A minibinder against a bacterial MarR-type helix-turn-helix protein

The starting design was a 73-residue minibinder that laid its third helix across a largely helical surface of the target, a bacterial HTH marR-type domain-containing protein. All the structures and binding effects described here were predicted by computer, and none was measured at the bench.

Target sequence: MQSTEGIQMADDDRLIYLIFTAQQKLRTHLGNVMMRKNIKVTPAQAGILFLLAEKGGRTMSELSQILSIDNSTITGLVDRLEKAGLVRRNASPHDRRASHVYVSPAGIQETEKAKRVVKKVNREIKDGFTAEELASFKKILESFFQKFNAASRQE

Starting binder sequence: MSERTRRRLRKIFDQAARDLGIAPFSDAHIERAYQHYRRQGYSDERIVQILDVEVNAKYGMQWGRLVGALINR

The two are predicted to dock like this:
Amino acid sequence: MQSTEGIQMADDDRLIYLIFTAQQKLRTHLGNVMMRKNIKVTPAQAGILFLLAEKGGRTMSELSQILSIDNSTITGLVDRLEKAGLVRRNASPHDRRASHVYVSPAGIQETEKAKRVVKKVNREIKDGFTAEELASFKKILESFFQKFNAASRQE
Amino acid sequence: MSERTRRRLRKIFDQAARDLGIAPFSDAHIERAYQHYRRQGYSDERIVQILDVEVNAKYGMQWGRLVGALINR
Repeated sequence: MQSTEGIQMADDDRLIYLIFTAQQKLRTHLGNVMMRKNIKVTPAQAGILFLLAEKGGRTMSELSQILSIDNSTITGLVDRLEKAGLVRRNASPHDRRASHVYVSPAGIQETEKAKRVVKKVNREIKDGFTAEELASFKKILESFFQKFNAASRQE
Repeated sequence: MSERTRRRLRKIFDQAARDLGIAPFSDAHIERAYQHYRRQGYSDERIVQILDVEVNAKYGMQWGRLVGALINR
């Protein structure tokens, strides 16, 4: 009598289930690694910090457009980072409605730590697979952009 | 909305905020999201199901874009 739990999970061809489960496990793992390494930011917060370290003085609208993320989320991220001392907002003397966001020295340090972790985890995803397997995997994932972005073809 | 529905929606929105690292969504924000579907005639149970999918999809995509910035060129 086989263990149905292990064999069912290993042989499961439910791609929808596998994709969503894998994404959830990866997101949880990445957050846990950041916390265990005492990194003061979430992976998402580190994304904002990286863009600001690359080029300071961006506005909320510029960050929103670069990332294709709504302004309310960008504002929420920047608010939390400012309270943590990782970014600063400076209003233009000529246009007080436009704030320019700059990463602080502490923010740069947290960004470098987070970047190392994300790159390490990305390597961990690849470990144990051949270059051919990884190329096929990437091709399959990228095919979703075409296959499921074609809603107009179904009319 | 019932208190049970309020707790379920709070849990859904709180998880998204934690994943992103933003402040919790306000009660007003959650109420507006609920009323959008309530006005269309959906039951409380159906609204919780819709918002569970919608919130996870929206903020999961935003999470992916933010993390992708760390490893993109």

Along that helix, binder residues Q62, W63, L66, V67, A69, L70 and I71 rested on mostly nonpolar target side chains, while K58 paired with the target's D70. The end of the first helix and the following loop made a second patch, where D19 formed a salt bridge with target R27 and residues 20 to 22 made backbone hydrogen bonds. Each step edited the best design so far and was compared with it.

The first step, Q62Y with I71F in the third helix, ranked better, and both edits were kept. The glutamine had hydrogen-bonded to target T73. Tyrosine bonded to target D70 instead while lying against I69 and T73, plausibly suiting a spot that mixes nonpolar surface with an acid. F71 touched target V118 as isoleucine had, and the share of each edit is unknown.

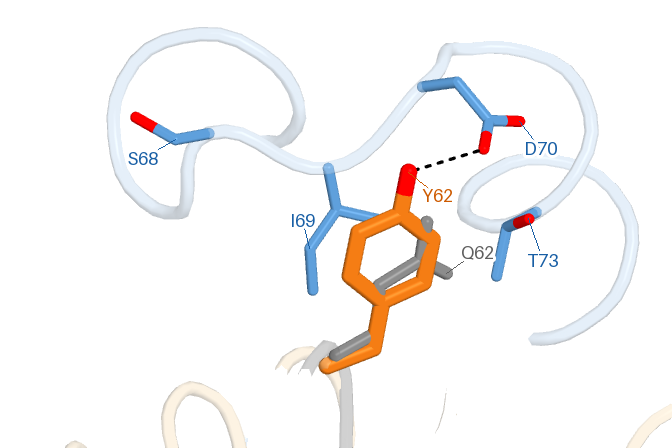
Q62Y beside target I69, D70 and T73, with the old side chain gray, the new one orange and target residues blue. Throughout, dashed lines are the polar contacts of just the one model drawn; a bond that most other predictions lack is treated as absent in the text.

N56D with L66W, on the same helix, was computed to be strongly unfavorable. N56 had no lasting target contact, whereas L66 had nestled among target A44, I48, L67, I69 and L77. Tryptophan may have been too large for that hollow, but the model found no reliable pose to inspect.

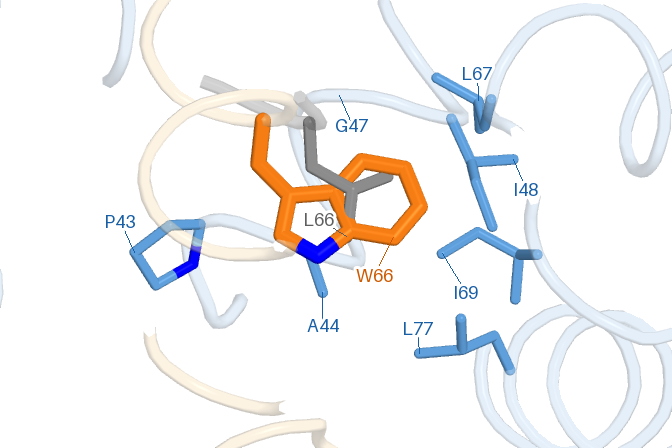
L66W among target A44, I48, L67, I69 and L77.

With V67L and L70S, the modelled interaction got weaker. Binder residue 67 shifted from target P43 to L30. At 70, serine still reached target F50 and V118 but lost A46 and G47, suggesting that a small polar side chain covers this nonpolar patch poorly.

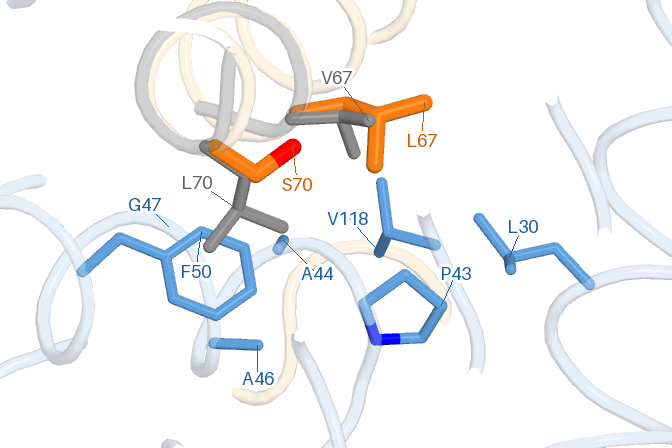
L70S and V67L near target L30, P43, F50 and V118.

Y62M with N72Y ranked far worse. Methionine, lacking both ring and hydroxyl, kept only target I69 and gave up the bond to D70. Y72, in the binder's tail, found no steady partner. Binder L20 and R65 also lost hydrogen bonds, so the disturbance spread beyond the edited sites.

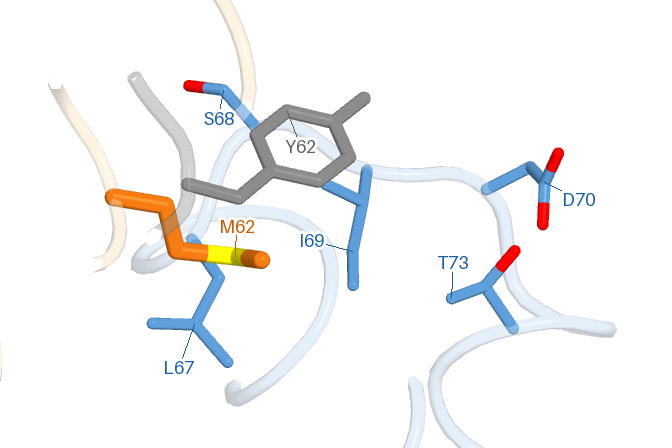
Y62M near target I69, D70 and T73.

The combination of Y62F, W63Y and N72S was computed to be very unfavorable. It removed the hydroxyl that had reached target D70 and shrank the ring that had covered target R27, L30 and P43. No trustworthy pose emerged, leaving the cause unresolved.

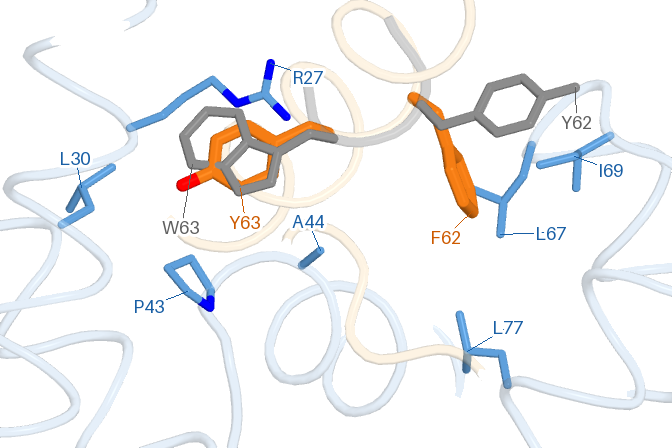
Y62F and W63Y near target R27, L30, P43 and I69.

A23D, D27L and R73Q together strengthened the modelled interaction and were carried forward. In the loop after the first helix, alanine had only grazed target R80, whereas aspartate formed a salt bridge with it. Binder positions 27 and 73 had no steady contact before or after. The new charge pair is the likeliest explanation, though it was not tested alone.

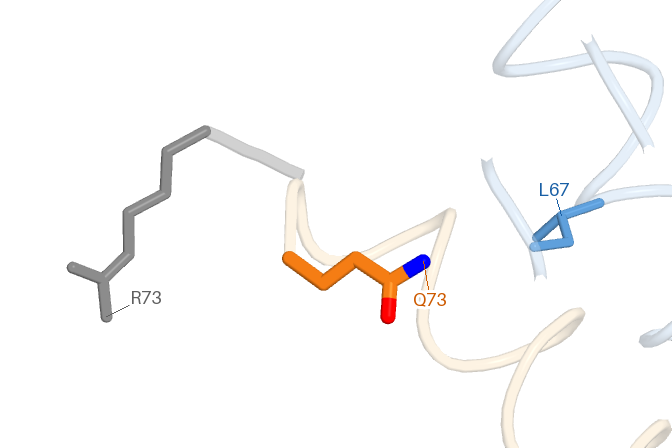
R73Q near target L67, with the old binder laid onto the new pose.

A16P with N72R ranked better, and both joined the best design so far. Position 16, in the first helix, stayed clear of the target. At 72, asparagine had merely brushed the surface, while the longer arginine lay against target L51 and paired with E54. That may have helped, despite the nearby positive charge of target R58.

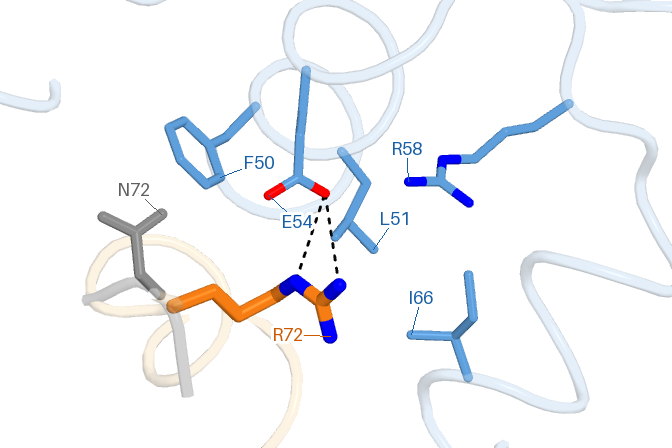
N72R near target F50, L51, E54 and R58.

Y62A with R65T weakened the modelled interaction. Alanine retained only target I69, losing D70 and T73. Threonine touched target L67 and I69 but lacked the arginine's hydrogen bond to the backbone of target S68. Both shorter side chains seemed unable to reach their polar partners.

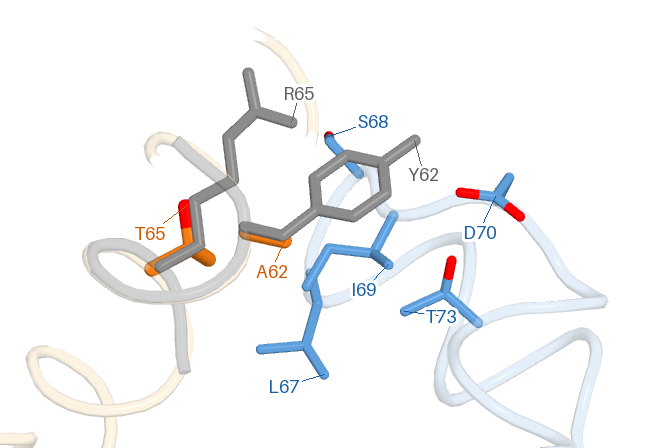
Y62A and R65T near target S68, I69, D70 and T73.

R18L with K58L was computed to be unfavorable. Binder residue 18 only skimmed target T42 in either form. Leucine at 58, however, could not replace the lysine's salt bridge to target D70, which is the more evident reason for the decline.

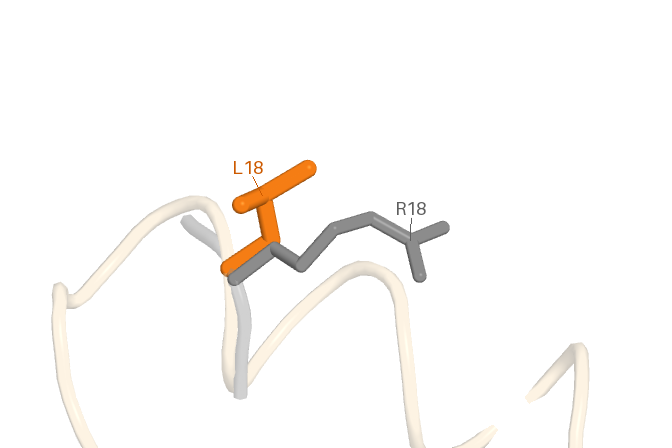
R18L, with no target residue close enough to be drawn.

The step combining L20W, V67Q and R72I ranked much worse. It added bulk where the binder's backbone met target T42, put a polar amide where valine had touched target P43, and removed the partner of target E54. Without a dependable pose, these effects could not be separated.

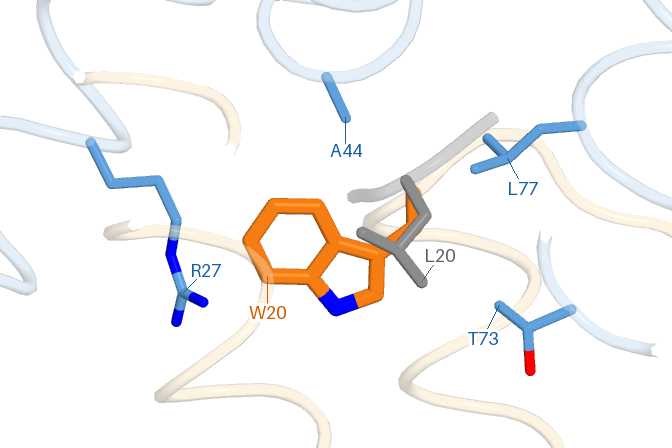
L20W near target R27, A44, T73 and L77.

After D23W and A69E, the modelled interaction was weaker. Tryptophan made a backbone hydrogen bond to target R80 but forfeited the aspartate's salt bridges, which by then involved both R80 and K83. Glutamate brought a charge against target G47 and L67, probably a poor match, and binder residues 69 and 72 both left target L51.

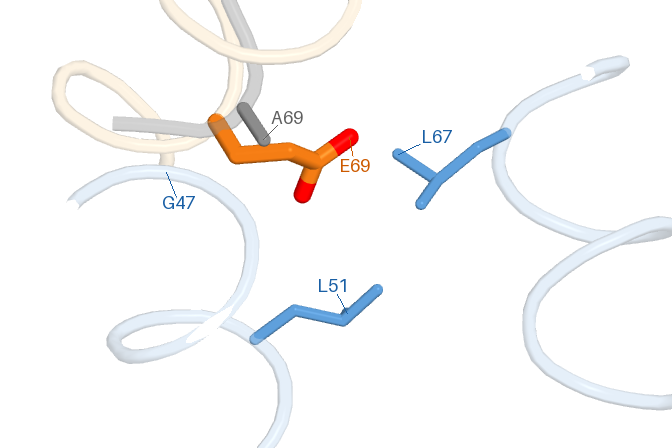
A69E near target G47, L51 and L67.

D19E, Y62H and W63Y ranked worse as a set. E19 preserved the salt bridge to target R27, and H62 still hydrogen-bonded to target D70, though it no longer packed against it or bonded to its backbone. Y63 kept target R27 but lost L30 and P43. The smaller rings apparently covered less of the surface.

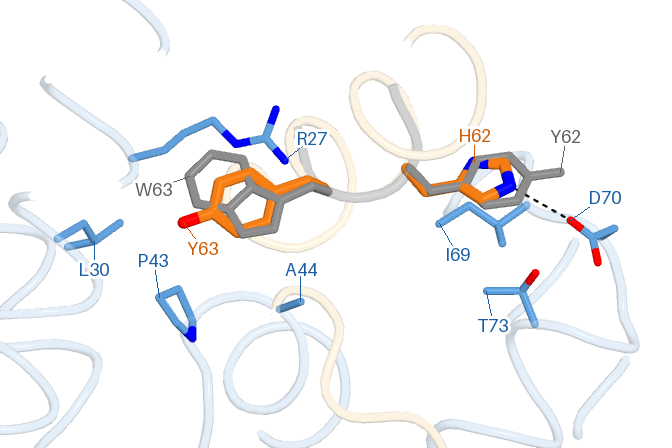
Y62H and W63Y near target R27, L30, P43 and D70.

I22T with V67Y was computed to be highly unfavorable. Threonine stayed on target G76 and L77 but lost the backbone hydrogen bond to R80. Tyrosine stretched from target P43 to V118, while binder L70 lost V118 and F71 lost target N122. The large ring may have crowded its neighbors away.

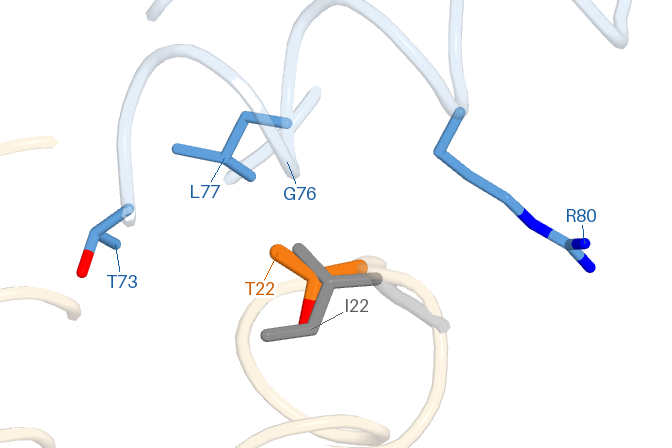
I22T near target G76, L77 and R80.

L20I, I22Y and R72L gave a weaker modelled interaction. I20 gained target L77 and Y22 gained target T73, but their backbone bonds to T42 and R80 disappeared. L72 could not pair with target E54. The added packing seemingly failed to repay the lost polar contacts.

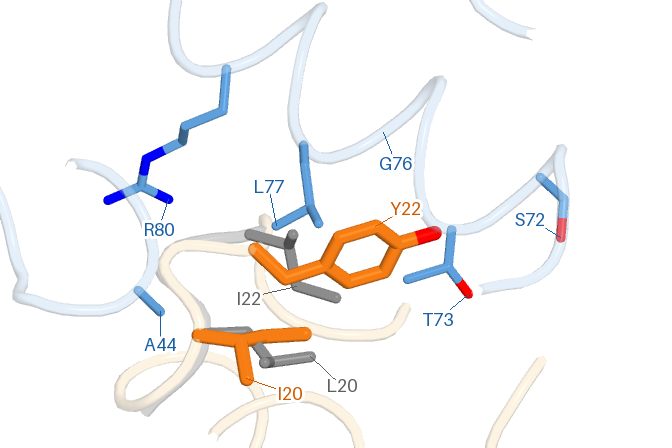
I22Y and L20I near target T73, G76, L77 and R80.

Y59E with A69I, both in the third helix, ranked far worse, even though glutamate gained a salt bridge to target R27. Isoleucine exchanged target L51 for F50 and L67, while binder L66 lost target I48 and R72 lost L51. As with the earlier glutamate at 69, a larger side chain may have unseated the helix.

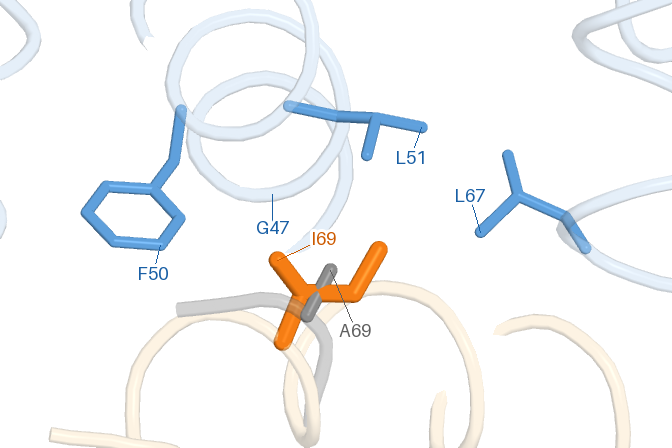
A69I near target G47, F50, L51 and L67.

The modelled interaction became much weaker with I22E and D23W. Glutamate lost target G76 and placed a charge beside nonpolar L77, while tryptophan again gave up the salt bridges to target R80 and K83. Farther away, binder K58 parted from target D70, hinting that the whole binder had shifted.

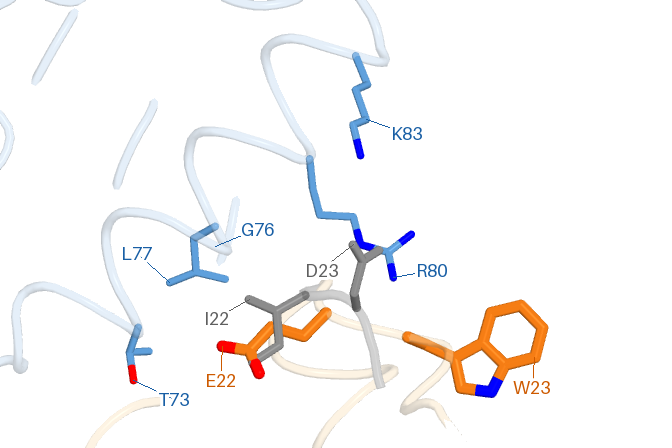
I22E and D23W near target G76, L77, R80 and K83.

L66A with R72S ranked about the same, and the best design so far was retained. Alanine touched only target A44, and serine lost target L51 and E54. The contacts do not explain why this cost so little, and the result cautions against calling either L66 or R72 essential.

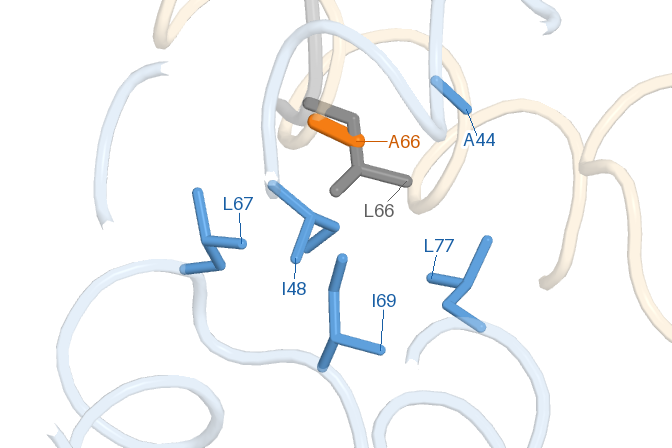
L66A among target A44, I48, L67, I69 and L77.

D23Q, W63E and R65L were together computed to be unfavorable. Neutral glutamine only grazed target R80 and K83. E63 formed a salt bridge with target R27 but abandoned L30 and P43, and L65 lost the bond to the backbone of target S68. The new charge pair apparently did not offset these losses.

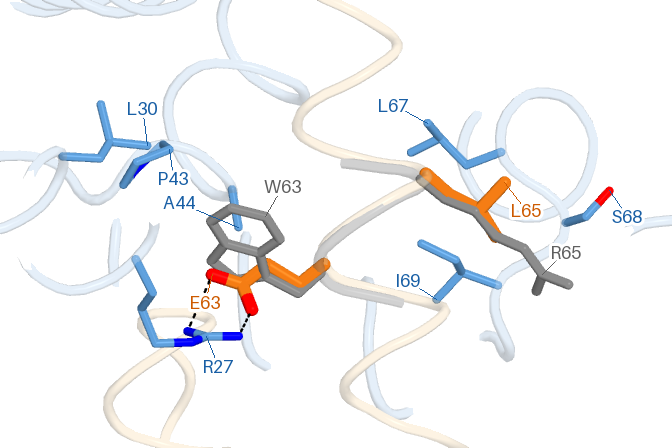
W63E and R65L near target R27, L30, P43 and S68.

The best design overall carried A16P, A23D, D27L, Q62Y, I71F, N72R and R73Q. It ranked far better than the start and had a confidently predicted interface, although whether it really binds is unknown.

Final binder sequence: MSERTRRRLRKIFDQPARDLGIDPFSLAHIERAYQHYRRQGYSDERIVQILDVEVNAKYGMYWGRLVGALFRQ

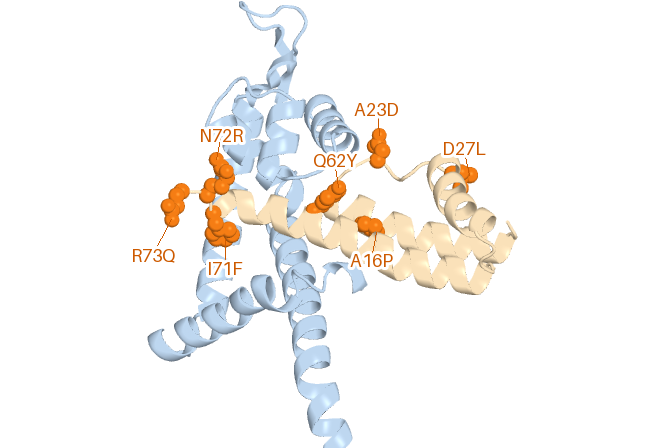
The whole final complex, with the target pale blue, the binder pale orange and side chains that differ from the start as orange spheres.

Since edits always came in groups, advice on single positions remains an inference. The predictions favor a largely nonpolar face on the binder's third helix: a broad aromatic at 63 over target R27, L30 and P43, a compact valine at 67, a small alanine at 69, and hydrophobic residues at 70 and 71 against target V118. At 62 they favor tyrosine, which can both cover target I69 and bond to D70. Position 66 appeared to tolerate shrinking more readily than enlargement.

Around that face, the predictions favor acids at binder 19 and 23, facing target R27 and the R80 and K83 pair, lysine at 58 for target D70, and arginine at 65 for the backbone of target S68. Arginine at 72 suits target E54 but may be dispensable. They also favor keeping binder L20 and I22, whose backbones bond to target T42 and R80. The changes to avoid, by these predictions, are extra bulk at 66, 67 or 69, polar replacements at 22 or 70, and trading established packing for a new salt bridge.